A tryptophan on one of the target's helices offers a broad aromatic face, and the starting nanobody gathers around it. The target is a methyltransferase from Pseudomonadota. Every structure and binding outcome here is a computed prediction, with no measured affinity behind it.

Target sequence: MSERIEHFDRLYRDDADPWQVEASWYERRKRALVLAALPRERYRHAFEPGCGNGAMTRQLAQRCDTLLAADFSAEAVAIARETLATSPHVQVERLHLPEQWPAPGAAQFDLILVSELAYYLDDADLACFISHCVDSLNPAGDLVLCHWRHPFDDRRHDVESMYRRFDRAKALSATIHHIETDFQLGVWQRSASL

Starting nanobody: EVQLVESGGGLVQPGGSLRLSCAASGRFFMILAVGWYRQAPGKGRELVAGIFIPGSSIGYADSVKGRFTISRDNAKNTLYLQMNSLRPEDTAVYYCAFLVGYGGGGSSSGKYYWGQGTLVTVSS

Folding the sequences together gives this model.
Amino acid sequence: MSERIEHFDRLYRDDADPWQVEASWYERRKRALVLAALPRERYRHAFEPGCGNGAMTRQLAQRCDTLLAADFSAEAVAIARETLATSPHVQVERLHLPEQWPAPGAAQFDLILVSELAYYLDDADLACFISHCVDSLNPAGDLVLCHWRHPFDDRRHDVESMYRRFDRAKALSATIHHIETDFQLGVWQRSASL
Amino acid sequence: EVQLVESGGGLVQPGGSLRLSCAASGRFFMILAVGWYRQAPGKGRELVAGIFIPGSSIGYADSVKGRFTISRDNAKNTLYLQMNSLRPEDTAVYYCAFLVGYGGGGSSSGKYYWGQGTLVTVSS
């Protein structure tokens, strides 16, 4: 195991707990990488399933004309709605996915960003989720995934295996493949035909 | 649902050594950090030594640097704190702590889980 040693004294300079300082940097850095990986400067209509507390949603909103954010947790949705209270072009909904997919079967999004969600789905639900992503994307629309790579008890899939299932979707072509020890970021583009 | 149980505290003379253990059990979620805090009487809790999992960084409070060593045995789900050259000011209740991510490894600041604490007294 590679060791990097940091002095806690620097982290206590602002009276913040060191782990909260480290977690804030990890999250801000990861969000910045995701945003930089978006192939377009601006999207017309984006979907963010699994939005959590809205931290990514707030930043993504600056790149979208309209944005639908969703989470299955009522608590997360309540927090995200507060976070996005000054962003009228963002809608935050409580959705259980894939069964409550918005307007299934209709191409409507030019960006779908999936963070920390897909590895919870069983095989049948993951297959359905991938199909919905493909069907909902406009031609040449972008699909972005970002997931924590370390195992945990609720995880149904290792991240590399799960991403390979998106690679196998015939309507999707992988355009970015970014792998770090702690998380994996992938970008696919939907076929421009149809 | 993670349960943490510390052991290894006790009474020791200045200059002595102790090894604290923290056994972790239960259902494991996304672990962002593991470490040791301490609380002296009438003081707040302070982070003494920790491992932050993203980037695998290890850190120590200046007051213990060079004297304390954190380590873990993943096979036993056990975290250790080796405390050498103990001083009276190291007297405190020592807590094992985990920082656990909510909903996803990087989507929130996380929730702390604490052990019950083990008392270390450094006194002649």

Numbering is sequential along each chain and follows no antibody scheme. The tryptophan is target Trp19, contacted by binder Tyr37, Leu47, Ala33, Ala97, Leu99 and Tyr112. Nearby, CDR1 and CDR2 cover target Trp148. Each variant is built on, and compared with, the reference, meaning the best design so far.

Q: Is the p.Leu32Met+p.Phe98Val variant predicted to bind the target worse?

A: No, better, and it becomes the reference. In CDR1, Met32 keeps leucine's contact with target Trp148 and adds Tyr26, plausibly because its flexible side chain fits between the rings. CDR3 position 98 only grazes target Trp19, before and after. The pose shifts, with binder Tyr102 meeting target Glu27 and binder Tyr112 hydrogen-bonding to target Gln20. Neither replacement can claim the gain alone.

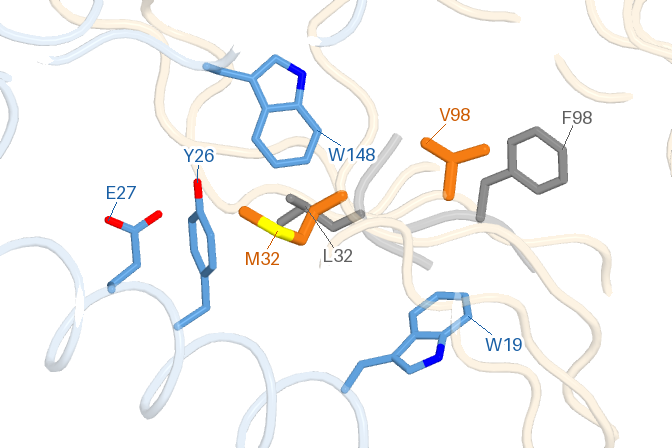
Replacements p.Leu32Met+p.Phe98Val near target Trp19, Tyr26 and Trp148, with old side chains gray, new ones orange and target residues blue. Dashes in these pictures mark polar contacts in a single prediction; only those that persist from model to model count as bonds in the text.

Q: Does p.Ile53Asn+p.Gly103Asp+p.Gly105Ser give the target a stronger predicted partner?

A: No, a far weaker one. In CDR2, polar Asn53 retains target Trp148 but loses isoleucine's packing on His150. In CDR3, Asp103 loses glycine's backbone hydrogen bond to target Tyr120, and an acid may be unwelcome on this acidic surface. Position 105 stays marginal, while the recently gained contacts of binder Tyr102 and Tyr112 disappear.

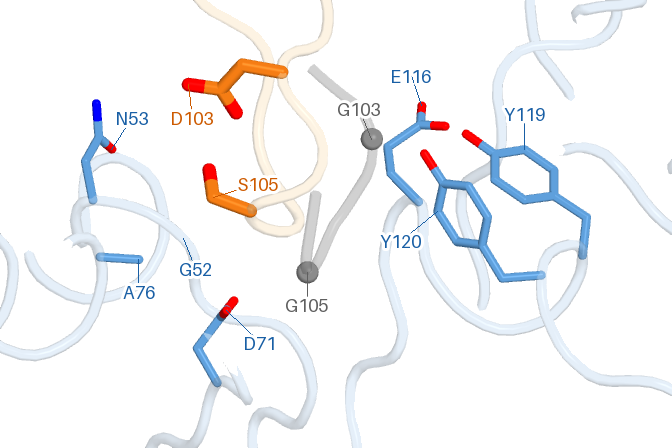
Replacements p.Gly103Asp+p.Gly105Ser near target Asp71, Glu116 and Tyr120.

Q: Is p.Phe52His+p.Gly104Asn favourable or unfavourable for predicted binding?

A: Strongly unfavourable. CDR2 His52 still rests on target Glu22, but trades phenylalanine's packing on Ala23 for a hydrogen bond to its backbone. CDR3 Asn104 loses glycine's backbone bond to target Glu116, and the pose shifts. Either loss could matter.

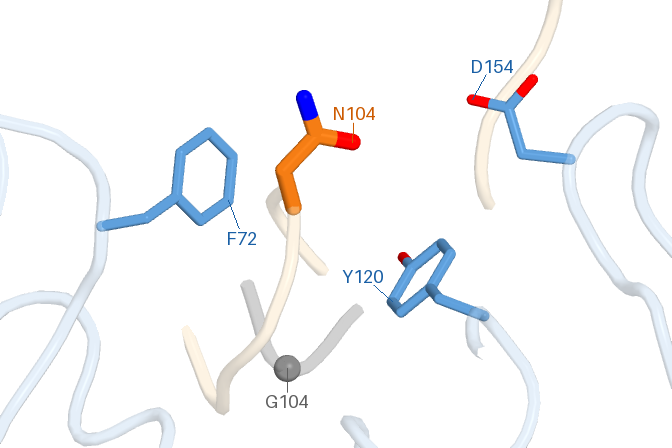
Replacement p.Gly104Asn near target Phe72 and Tyr120, with the old binder laid onto the new pose.

Q: Does p.Tyr102Asn+p.Gly104Ser+p.Gly105Arg leave the predicted affinity intact?

A: It actually increases, and this variant becomes the reference. Within CDR3, Asn102 gives up packing on target Glu27, and Ser104 gives up the backbone bond to target Glu116. But where glycine barely reached the target, Arg105 lies against target Phe72 and Tyr120, with a backbone hydrogen bond to Tyr120. Arginine's flat, charged tip suits aromatic rings, making it the likeliest contributor, though it is not tested alone.

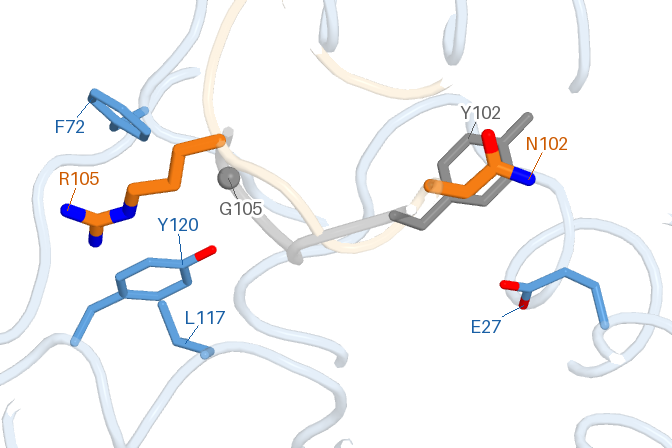
Replacements p.Tyr102Asn+p.Gly105Arg near target Glu27, Phe72 and Tyr120, with the old binder laid onto the new pose.

Q: Is p.Arg27Lys+p.Gly35Met likely to strengthen binding?

A: No, it is predicted to weaken it greatly. CDR1 Lys27 touches target Asp154 without arginine's salt bridge. Met35 packs against target Trp19, which glycine only brushed, but its bulk may displace the binder. The pose shifts and, despite new contacts elsewhere, hydrogen bonds from binder Phe28 to target Asp153 and binder Tyr37 to target Asp17 vanish.

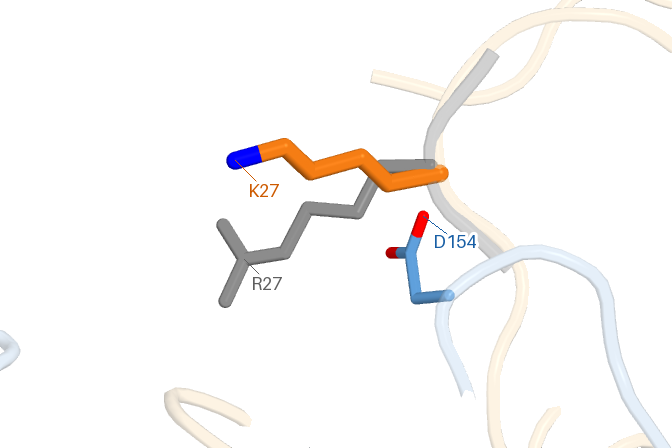
Replacement p.Arg27Lys beside target Asp154, with the old binder laid onto the new pose.

Q: Is predicted binding worse or better with p.Met32Leu+p.Val34Met+p.Arg105Gly?

A: Much worse. Leu32 still packs on target Tyr26 and Trp148 and adds Ala23, while Met34 loses valine's faint touch on target Trp19. Gly105 bonds through its backbone to target Asp71 but abandons Phe72 and Tyr120, a plausible cost. In the shifted pose, binder Phe28 also loses its bonds to target Asp153.

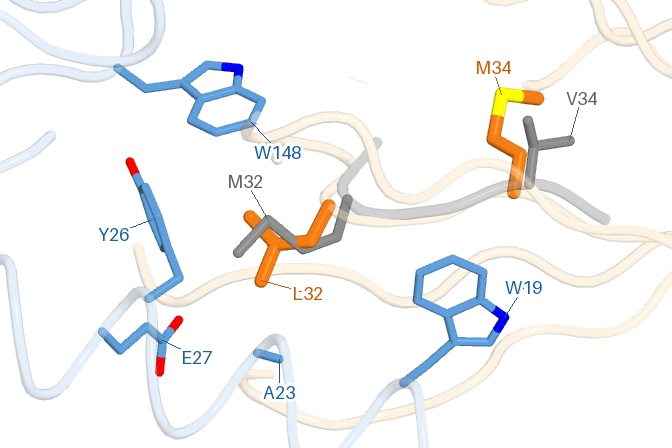
Replacements p.Met32Leu+p.Val34Met near target Trp19, Tyr26 and Trp148.

Q: Is the p.Ala33Leu+p.Val34Glu+p.Arg105Leu variant expected to bind worse?

A: Yes, far worse. CDR1 Leu33 packs on target Trp19 as alanine does, while Glu34 and Leu105 make no lasting target contact. A hydrophobic side chain alone seems insufficient to replace arginine against target Phe72 and Tyr120. The pose shifts, and binder Tyr37 stops packing on target Trp19.

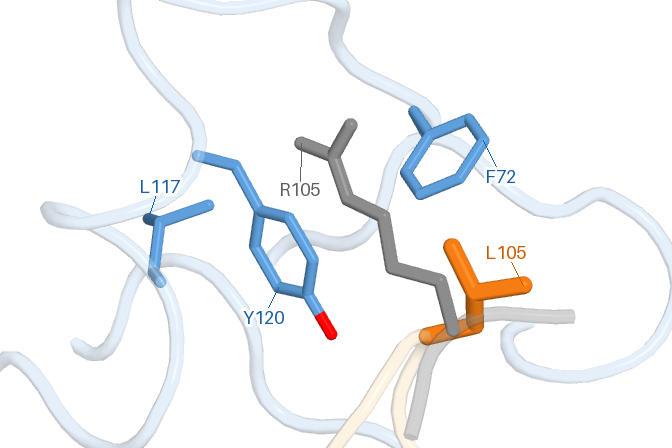
Replacement p.Arg105Leu near target Phe72, Leu117 and Tyr120.

Q: Would p.Arg105Lys+p.Tyr112Trp make a stronger partner for the target?

A: No, the prediction is a much weaker one. Lys105 preserves the charge and the packing on target Phe72 and Tyr120, but not the backbone bond. CDR3 Trp112 packs on target Asp17, Trp19 and Gln20 without tyrosine's hydrogen bonds to Asp17 and Gln20. The pose shifts, and these conservative replacements suggest that packing cannot stand in for well-placed hydrogen bonds.

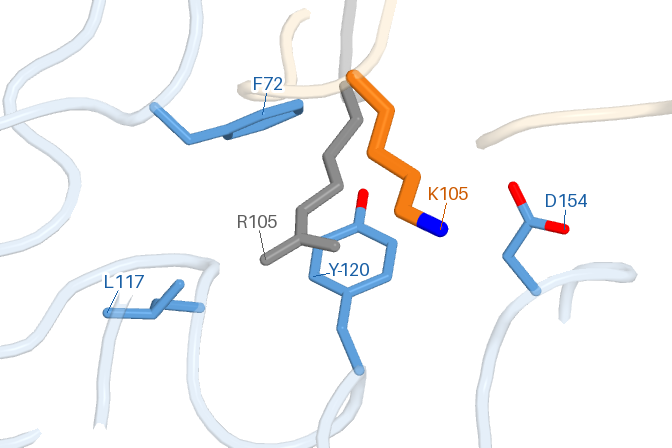
Replacement p.Arg105Lys near target Phe72 and Tyr120.

Q: Does p.Gly26Met+p.Phe28Trp look favourable or unfavourable for binding?

A: Very unfavourable, as modelled. In CDR1, position 26 only skims target Asp153 either way. Trp28 keeps the backbone-to-backbone bond with Asp153 and adds packing, but loses a further hydrogen bond to it. These small changes do not readily explain so large a drop.

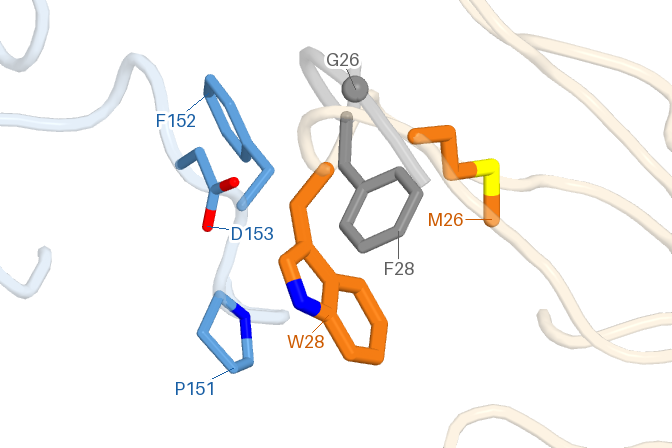
Replacements p.Gly26Met+p.Phe28Trp near target Pro151, Phe152 and Asp153.

Q: Does the computed affinity survive p.Phe28His+p.Tyr112Met intact?

A: No, it drops. His28 keeps phenylalanine's backbone bonding to target Asp153 and adds packing. Met112 still touches target Trp19 but cannot supply tyrosine's hydrogen bonds to Asp17 and Gln20, the likelier cost. A new salt bridge from binder Lys65 to target Asp9 does not appear to compensate.

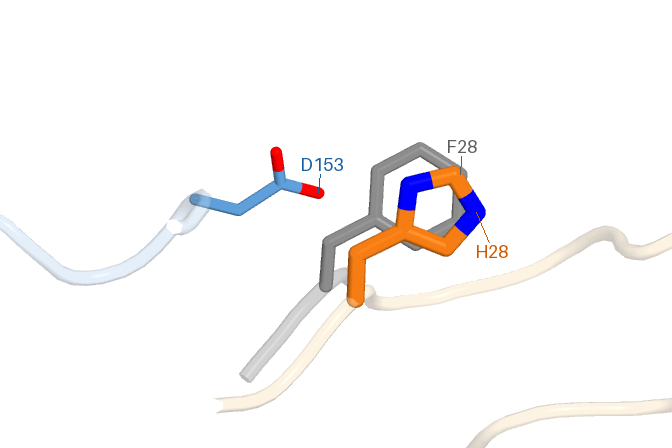
Replacement p.Phe28His beside target Asp153.

Q: Is binding likely to be strengthened by p.Gly55Arg+p.Arg105Gly?

A: No, it is expected to weaken sharply. CDR2 Arg55 keeps the backbone bond to target Asp182 but brings positive charge close to target Arg29. Gly105 retains only a trace of contact with target Phe72. As the pose shifts, binder Gly103 loses its bond to target Tyr120, and binder Met30 leaves target Tyr119 and Phe152.

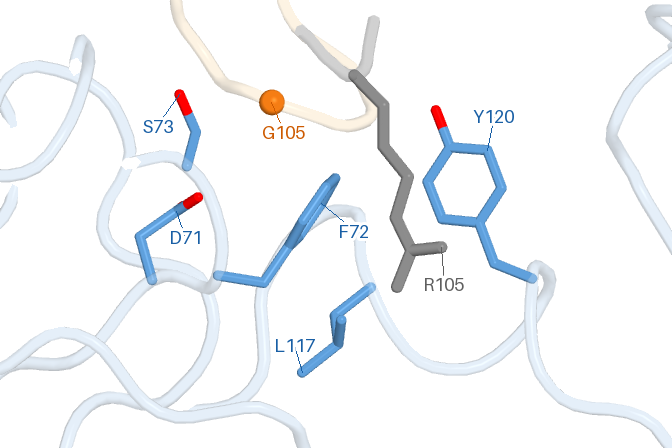
Replacement p.Arg105Gly near target Asp71, Phe72 and Tyr120.

Q: With p.Met32Gly+p.Arg105Tyr+p.Ser107Tyr, is modelled binding worse or better?

A: Far worse. Gly32 has no side chain to lay against target Tyr26 and Trp148. Tyr105 leaves arginine's aromatic partners and barely reaches target Asp71, while CDR3 Tyr107, previously a marginal serine, packs on target Tyr120. The binder adopts a different pose, so individual effects are hard to read.

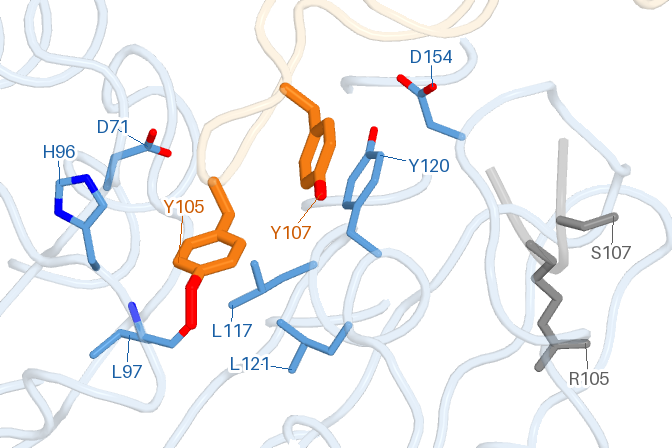
Replacements p.Arg105Tyr+p.Ser107Tyr near target Asp71 and Tyr120, with the old binder laid onto the new pose.

Q: Is the p.Ala33Phe+p.Ser107Asn+p.Gly110Tyr variant going to bind worse?

A: Yes, much worse by prediction. Phe33 stays on target Trp19, and position 107 remains peripheral. CDR3 Tyr110, unlike glycine, packs on target Ala23 and Glu27 and hydrogen-bonds to Glu27. Yet the pose shifts, perhaps from added bulk, taking binder Met30 off target Tyr119 and Phe152 and breaking binder Tyr37's bond to target Asp17.

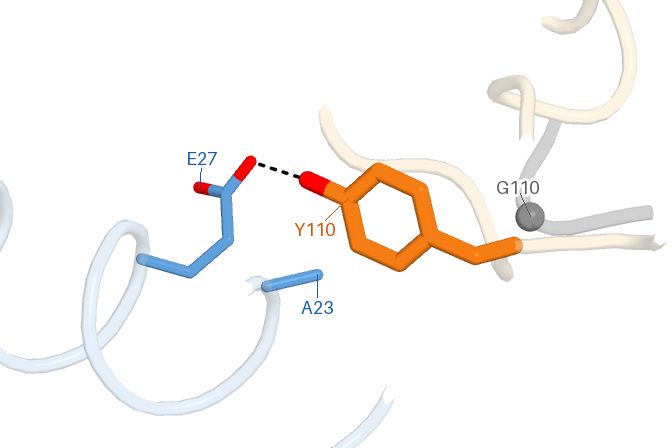
Replacement p.Gly110Tyr beside target Ala23 and Glu27.

Q: Does the target gain a stronger predicted partner in p.Ile53Leu+p.Arg105Ser?

A: No, a considerably weaker one. Leu53 loses isoleucine's packing on target Trp148 and scarcely meets His150, so side-chain shape may matter here. Short Ser105 only brushes target Tyr120. The pose shifts, with both patches less well covered.

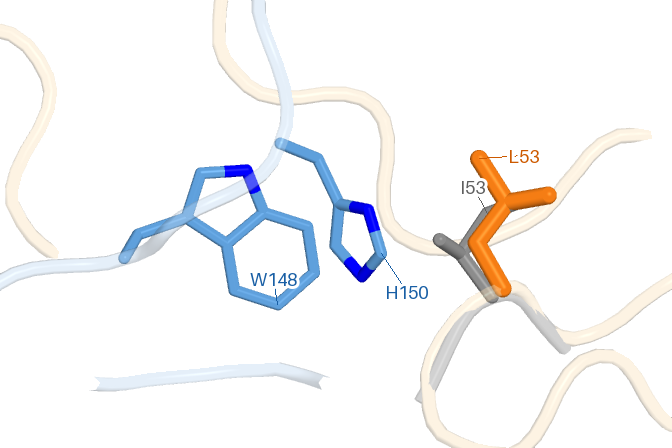
Replacement p.Ile53Leu near target Trp148 and His150.

Q: Is p.Met30Arg+p.Arg105Gly predicted to be favourable or unfavourable?

A: Highly unfavourable. CDR1 Arg30 keeps target Trp148 and Phe152 and forms salt bridges with Glu27 and Glu116, but loses methionine's packing on Tyr119 and sits near the like charge of target Lys30. Gly105 makes no stable contact, and in the shifted pose binder Gly103 releases target Tyr120. The salt bridges seem unable to offset these losses.

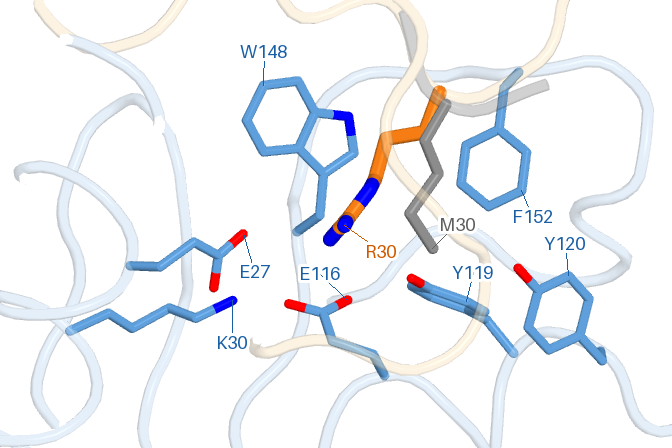
Replacement p.Met30Arg among target Glu27, Lys30, Glu116, Tyr119 and Trp148.

The best design overall carries p.Leu32Met+p.Phe98Val+p.Tyr102Asn+p.Gly104Ser+p.Gly105Arg. It is predicted to bind far better than the start, with a confidently modelled interface.

Final nanobody: EVQLVESGGGLVQPGGSLRLSCAASGRFFMIMAVGWYRQAPGKGRELVAGIFIPGSSIGYADSVKGRFTISRDNAKNTLYLQMNSLRPEDTAVYYCAVLVGNGSRGSSSGKYYWGQGTLVTVSS

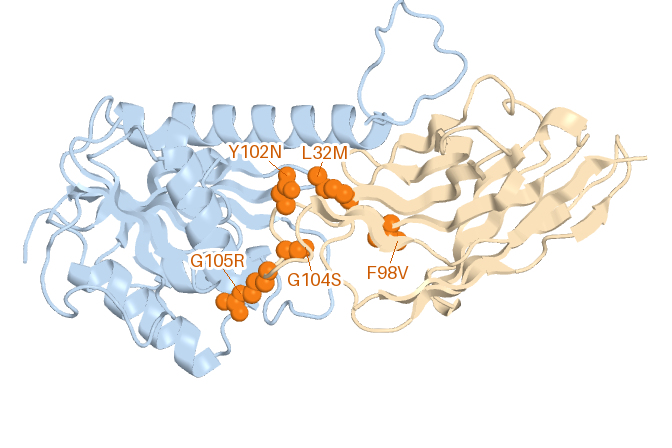
The final complex, with the target pale blue, the binder pale orange and side chains that differ from the start as orange spheres.

What does this target want? The predictions favour covering its aromatic residues with well-fitted side chains. Target Trp19 takes binder Ala33, Tyr37, Leu47, Ala97, Leu99 and Tyr112, while the patch around target Trp148 takes nonpolar binder Met30, Met32, Ile53 and Pro54. Against target Phe72 and Tyr120 they favour arginine at binder position 105: every variant replacing it fares far worse, though each carries other replacements too.

At the polar edges they favour tyrosines at binder positions 37 and 112 for target Asp17, binder Arg27 for target Asp154, and backbone bonds from binder Phe28, Gly55 and Gly103 to target Asp153, Asp182 and Tyr120, respectively. With the same caution about combined replacements, they disfavour extra bulk at binder positions 33 and 35, positive charge near target Arg29 or Lys30, and new contacts bought by dislodging established ones.